Interviewer: What is the target?

Designer: It is the immunity protein Imm1 from Actinopolyspora, or possibly one domain of it. The binding site spans several strands and the loops around them, mixing charged and nonpolar side chains.

Interviewer: The target's sequence is: MTIRAKHFEFEPDSTVTKNLHESTLATGSDVETFLARLLDPNANEAILTHESRPTKQHPLTGRTPPDHSLRIAVAGGYGYAEYTGPGHWCQAVGDPASPEYHTSRSETMRAGNGLSFPTLTRLVTEFLETGELPQLVTWREQADPSVTHPS

The starting design, a 72-residue minibinder, is: MRKYKVMVFKDFSELNKQISDASEVLLQIKGDLVYIYLMYDDDDLIYVYVIPKSELKKLDLSKVKKVYFLNR

In silico complex, binder last:
């Protein structure tokens, strides 16, 4: 079982120029090495998908997206995790003292959702082993997203 | 969720930032609404915003290489 991980890293002197990195994680050691890479201040959050999970062609776009993703960010000494999948749109609950984190997609990982790095590592390792929503931590379901008009 | 992630609209400045980062954008007009499908190179999920059709001109699509319109 393997995880496909994608993330951008910015060039050292640029806030615009970035490179896409793709990684395949097959072992707990691969998970540890990958998460350590996200500690680089030039690294963006990563999107993880489990290669055992199904994909389905999207009728309008023709793409074959996975049925899930696990978004991982490391910031301010904390690790943040958001899972999107069948029946779930949820964020891991962590240290109450942890600050909020704003993702590159303008979503907010709420204050109190930051995990220790060891806990984040175990969470991603469980995801590698099961391909399902990790049970290691408590998850907070996000409010049901509604289609809204701009005000 | 087999299809896409529905995003909460905040304002057009933020939406246009998200559009500028997308590798492909598909626009689907359905009645008085426009569904904006955003696809990214670093994320295999498809992201969707919905706005009123009357606000379509507020989108900045100038930096997106692949833009598709669907009226059906």

What kind of evidence is there?

Designer: All structures and effects here come from computation, and none is measured in an experiment. Each step alters the template, meaning the best binder so far.

Interviewer: The first step pairs Glu24Tyr with Asp41Met. What happens?

Designer: In strand 2, Glu24 forms a salt bridge with the target's Arg63, while Asp41, in a loop, grazes target Lys6, Phe8 and Leu20. The variant is expected to be a much weaker binder, and it has no reliable pose. Losing the salt bridge may contribute, but the two effects cannot be separated.

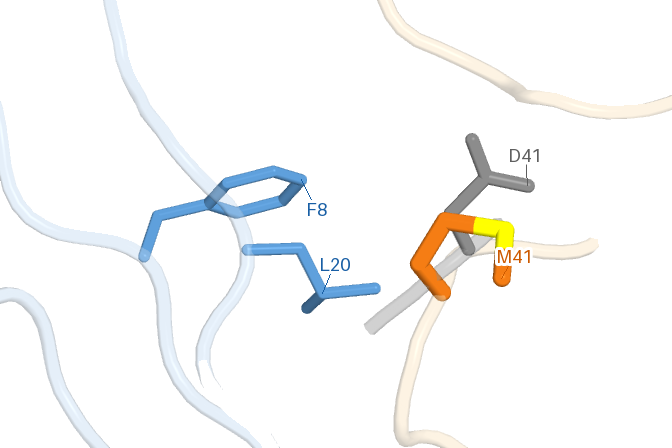
Asp41Met, overlaid on the template's pose near target Phe8 and Leu20, with the old side chain gray, the new one orange and target residues blue. Dashes in these pictures mark polar contacts in a single prediction; a bond that most other predictions lack is treated as absent in the text.

Interviewer: What about Arg2Asn?

Designer: This loop arginine sits close to a like charge, the target's Lys56. Computed binding stays about level. Asparagine finds no lasting contact, and removing the possible repulsion seems to count for little.

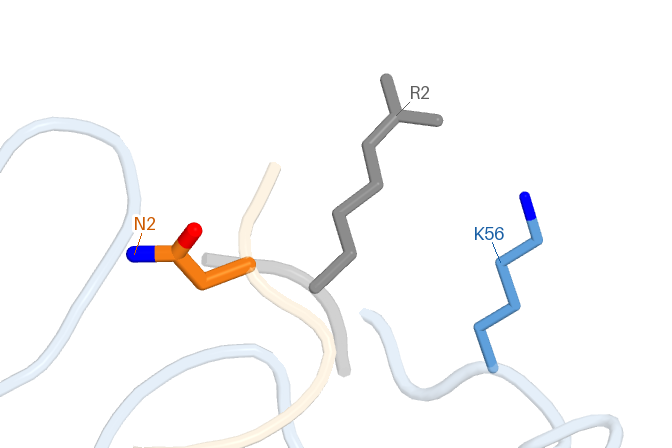
Arg2Asn beside target Lys56.

Interviewer: And Glu14Asp, in helix 1?

Designer: Glu14 rests against the target's Ser106 and hydrogen-bonds to it. The modelled interaction is essentially unchanged. The shorter acid keeps the hydrogen bond, which may be all this position needs.

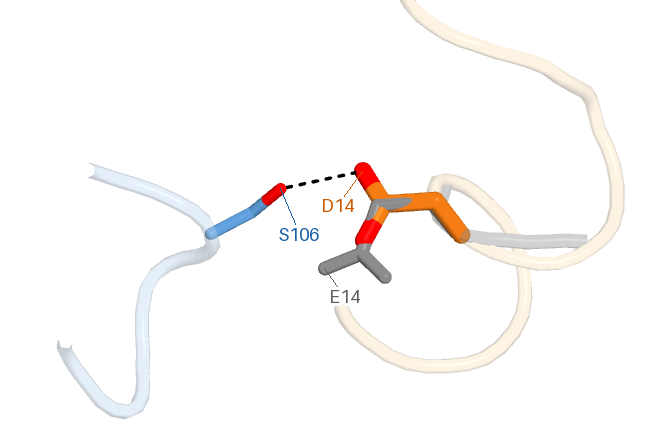
Glu14Asp with target Ser106.

Interviewer: What does Ile51Leu do?

Designer: Ile51, in strand 4, has no stable contact with the target. No real change in affinity is expected. Leucine, similar in size and equally nonpolar, makes none either.

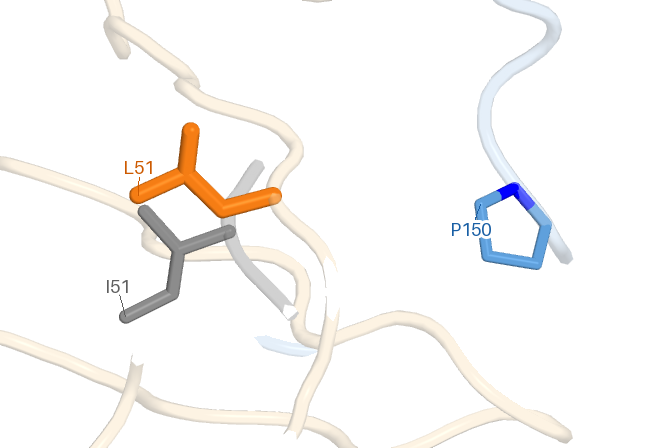
Ile51Leu near target Pro150.

Interviewer: How does Tyr37Ser fare?

Designer: From strand 3, Tyr37 lies against the target's Leu60. Predicted binding is about the same. Serine loses that contact, but the binder's Tyr68 now meets target Leu60 and Thr61, perhaps compensating.

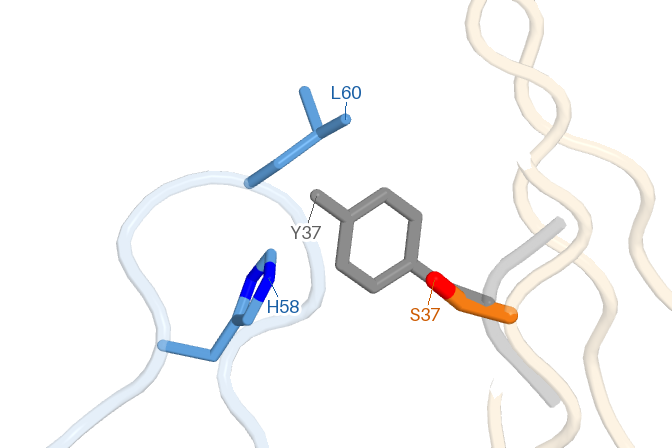
Tyr37Ser with target His58 and Leu60.

Interviewer: What follows from Gln18Met with Leu26Ser?

Designer: Gln18, in helix 1, leans on the target's Arg105 and hydrogen-bonds to Ser106 and the Ser104 backbone. Leu26, in strand 2, covers target Leu60 and Thr61. Together the substitutions are predicted to impair binding severely, leaving the pose uncertain. Methionine cannot reproduce the amide's hydrogen bonds and serine offers little nonpolar surface, so either could be responsible.

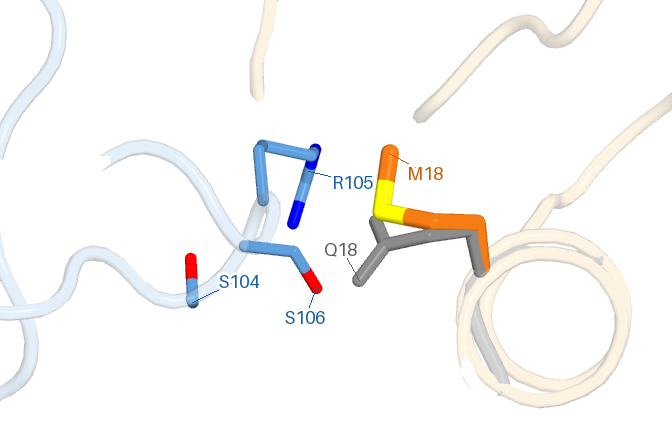
Gln18Met, overlaid on the template's pose, with target Ser104, Arg105 and Ser106.

Interviewer: And Ser23Asp with Asp44Asn?

Designer: Ser23, in strand 2, only brushes the target's Arg63. The loop residue Asp44 pairs with target Lys6 and touches Pro66. Computed binding hardly moves, although the binder shifts. Asp23 remains marginal, while Asn44 hydrogen-bonds to target Ser69 and the backbones of Asp67 and Thr84. These gains may offset the lost salt bridge and lost contacts with target Ser106, including Gln18's hydrogen bond. The template is still the starting design.

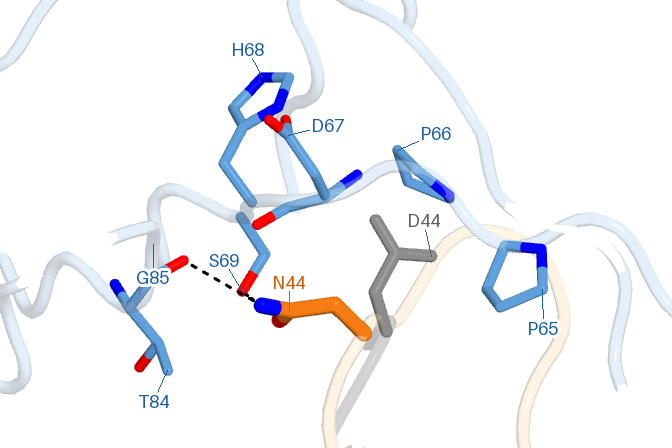
Asp44Asn, with the old binder laid onto the new pose, among target Pro66, Asp67, His68, Ser69 and Thr84.

Interviewer: What about Ile51Ser with Glu55Ala?

Designer: Ile51 has no regular partner, and Glu55, in helix 2, just reaches the target's Pro150. This variant is expected to be a much stronger binder and becomes the template. Neither new side chain holds a contact, so local chemistry does not explain the gain. Elsewhere, the binder's Arg2 now lies against target Thr84 and Trp89 and forms a salt bridge with Asp144. The effect may be indirect, and neither substitution can take sole credit.

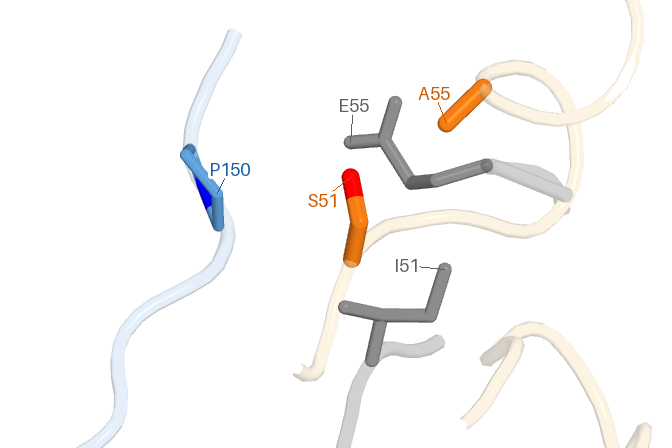
Ile51Ser and Glu55Ala near target Pro150.

Interviewer: On that template, what does Lys3Asp do?

Designer: Lys3, in a loop, makes glancing contact with the target's His58. The modelled interaction gets far weaker, and no dependable pose emerges. So faint a contact does not explain that, though a short, negatively charged side chain may suit this spot poorly.

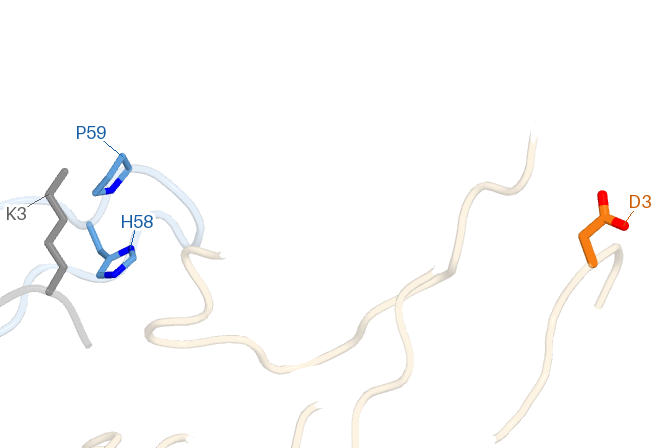
Lys3Asp, overlaid on the template's pose, beside target His58 and Pro59.

Interviewer: And Tyr47Glu, in strand 4?

Designer: In this template, Tyr47 hydrogen-bonds to the target's Arg71 and Glu107, and nestles against Arg105 and Glu107. The substitution is expected to reduce affinity sharply. Glutamate forms a salt bridge with Arg105 but brings its negative charge close to Glu107, and the pose shifts. Tyrosine probably suits this patch of mixed charge because its neutral hydroxyl can both donate and accept hydrogen bonds while its ring supplies packing.

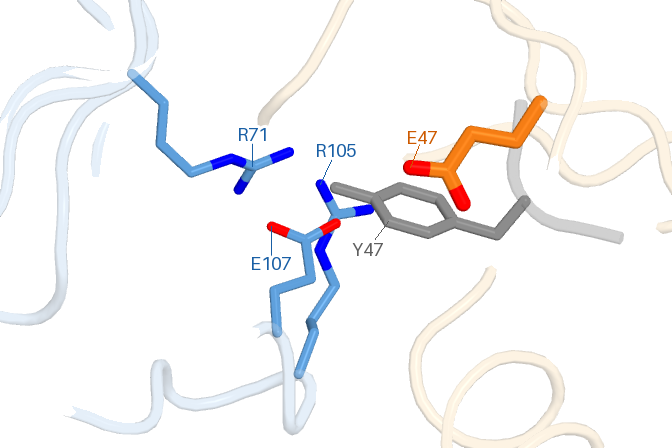
Tyr47Glu among target Arg71, Arg105 and Glu107.

Interviewer: How about Asp21Glu?

Designer: Asp21, in helix 1, forms salt bridges with the target's Lys18 and Arg105. Computed binding goes down. Glutamate keeps those bridges, so the contacts give no clear explanation. Its extra length and flexibility may make the same pairing more costly.

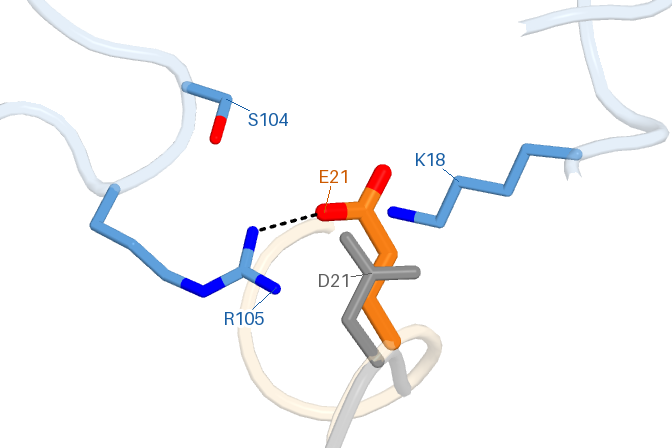
Asp21Glu with target Lys18, Ser104 and Arg105.

Interviewer: What happens with Gln18Leu?

Designer: Gln18 still touches the target's Arg105 and hydrogen-bonds to Ser106 and the Ser104 backbone. Leucine here is predicted to impair binding greatly. It keeps the Arg105 contact but makes no hydrogen bonds. With no accompanying substitution, this suggests that the position needs a polar group.

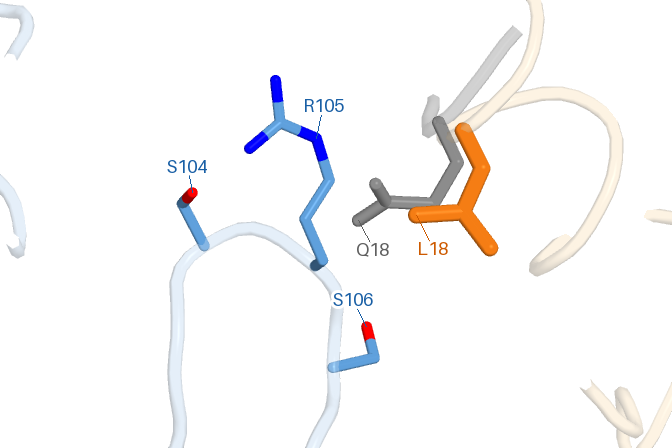
Gln18Leu with target Ser104, Arg105 and Ser106.

Interviewer: And Gln18Asn with Asp44Pro?

Designer: Gln18 has those same partners, and Asp44 now rests on the target's Pro65 and Pro66. Expected affinity is little changed. Asn18 retains the Arg105 contact and the Ser106 hydrogen bond, while Pro44 only skims its neighbors. A shorter amide seems adequate in this combination, and position 44 appears tolerant.

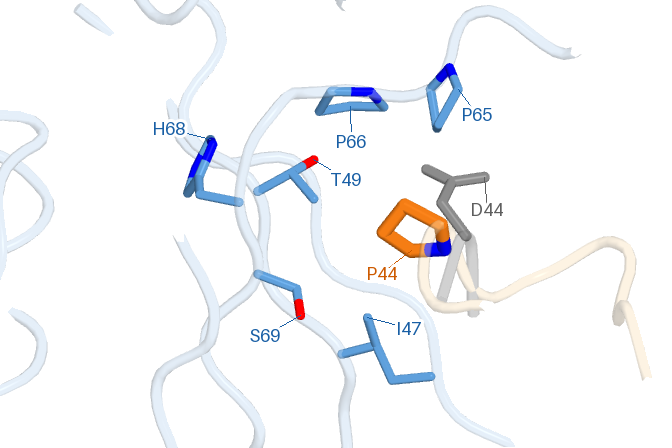
Asp44Pro near target Ile47, Pro65, Pro66, His68 and Ser69.

Interviewer: What comes of Arg2Met with Phe12Asn?

Designer: Arg2 lies against the target's Thr84 and Trp89 and pairs with Asp144. Phe12, in helix 1, has no consistent contact in this template. The modelled interaction gets weaker. The pose shifts, Met2 meets target His58 instead, and Asn12 stays unengaged. The binder's Val6 and Val8 also leave target Pro145. Arginine may matter more now than in the starting design, where it lacked these partners, but Phe12Asn could contribute too.

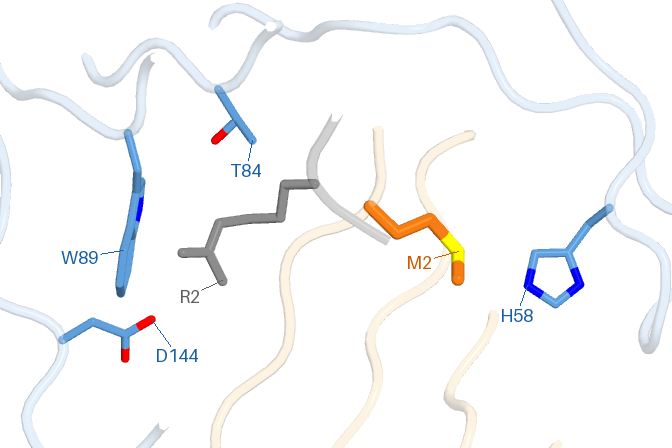
Arg2Met with target His58, Thr84, Trp89 and Asp144.

Interviewer: What about Tyr4Arg with Met7Gln?

Designer: Tyr4, in strand 1, sits against the target's His58 and Leu60, and the loop residue Met7 touches target Glu107. Computed binding goes down steeply, with no trustworthy pose. Both substitutions put more polar groups at packing positions, which is a plausible cause, though their shares are unknown.

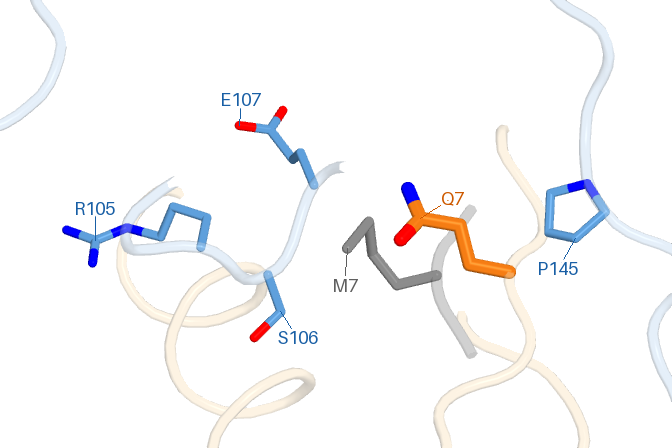
Met7Gln, overlaid on the template's pose, near target Arg105, Ser106, Glu107 and Pro145.

Interviewer: And Arg2Lys with Gln18Thr?

Designer: Arg2 engages the target's Thr84, Trp89 and Asp144, while Gln18 engages its stretch from Ser104 to Ser106. The result is expected to be a weaker binder. Lys2 merely grazes target Asp67 and Gly87, and Thr18 hydrogen-bonds to the Arg105 backbone in place of glutamine's contacts. Lysine lacks arginine's flat guanidinium group, and threonine lacks glutamine's reach and amide, so either may account for the loss.

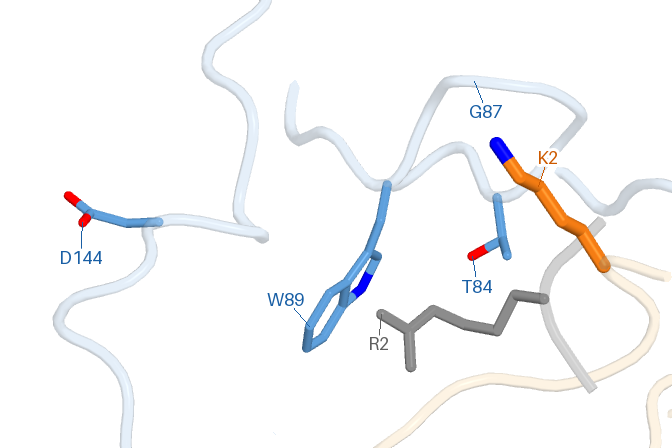
Arg2Lys with target Thr84, Gly87, Trp89 and Asp144.

Interviewer: What does Lys3Phe do?

Designer: Lys3 has only its faint contact with the target's His58. The substitution is predicted to improve binding and is carried forward. Phenylalanine settles against target Lys56, Gln57, His58 and Pro59. Its ring probably gives this loop a broad nonpolar surface to rest on, which neither lysine nor aspartate provides.

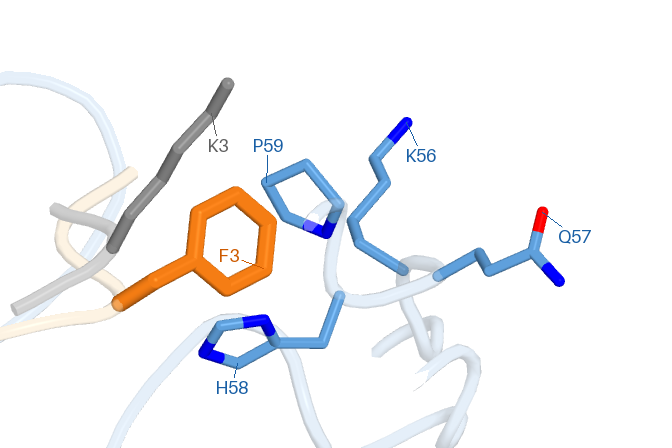
Lys3Phe with target Lys56, Gln57, His58 and Pro59.

Interviewer: Which design is best overall?

Designer: The one combining Lys3Phe, Ile51Ser and Glu55Ala. It is expected to be a much stronger binder than the starting design, and its interface is predicted with confidence.

Its sequence is: MRFYKVMVFKDFSELNKQISDASEVLLQIKGDLVYIYLMYDDDDLIYVYVSPKSALKKLDLSKVKKVYFLNR

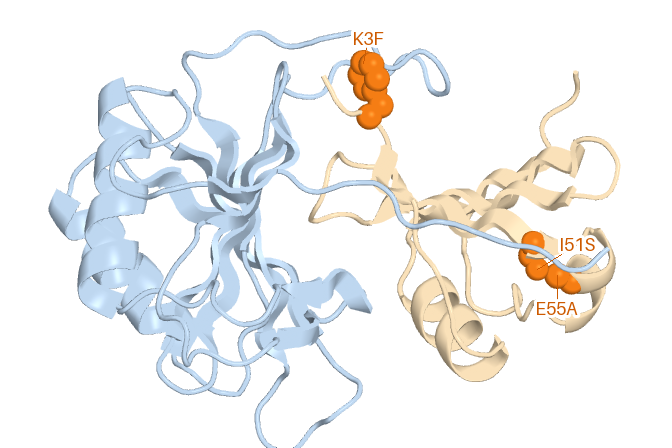
The final complex, with the target pale blue, the binder pale orange and side chains that differ from the start as orange spheres.

Interviewer: So what does this target want from a binder?

Designer: The predictions favor nonpolar cover for the target's loop from Lys56 to Leu60, with an aromatic ring at binder position 3, supported by Tyr4 and Leu26. Around the target's Arg105, they favor Tyr47, the short acid Asp21 and an amide at position 18. The best model also has the binder's Arg2 at target Trp89 and Asp144, Met7 at target Glu107 and Glu24 at target Arg63, though their individual importance is less certain. The binder's Lys5, Asp42 and Asp43 add salt bridges that no step tests.

Ser51 and Ala55 are favored as a pair, for reasons that remain unclear, and binder positions 14, 37 and 44 tolerate the replacements tried. The predictions argue against aspartate at 3, glutamate at 21 or 47, and a purely nonpolar side chain at 18.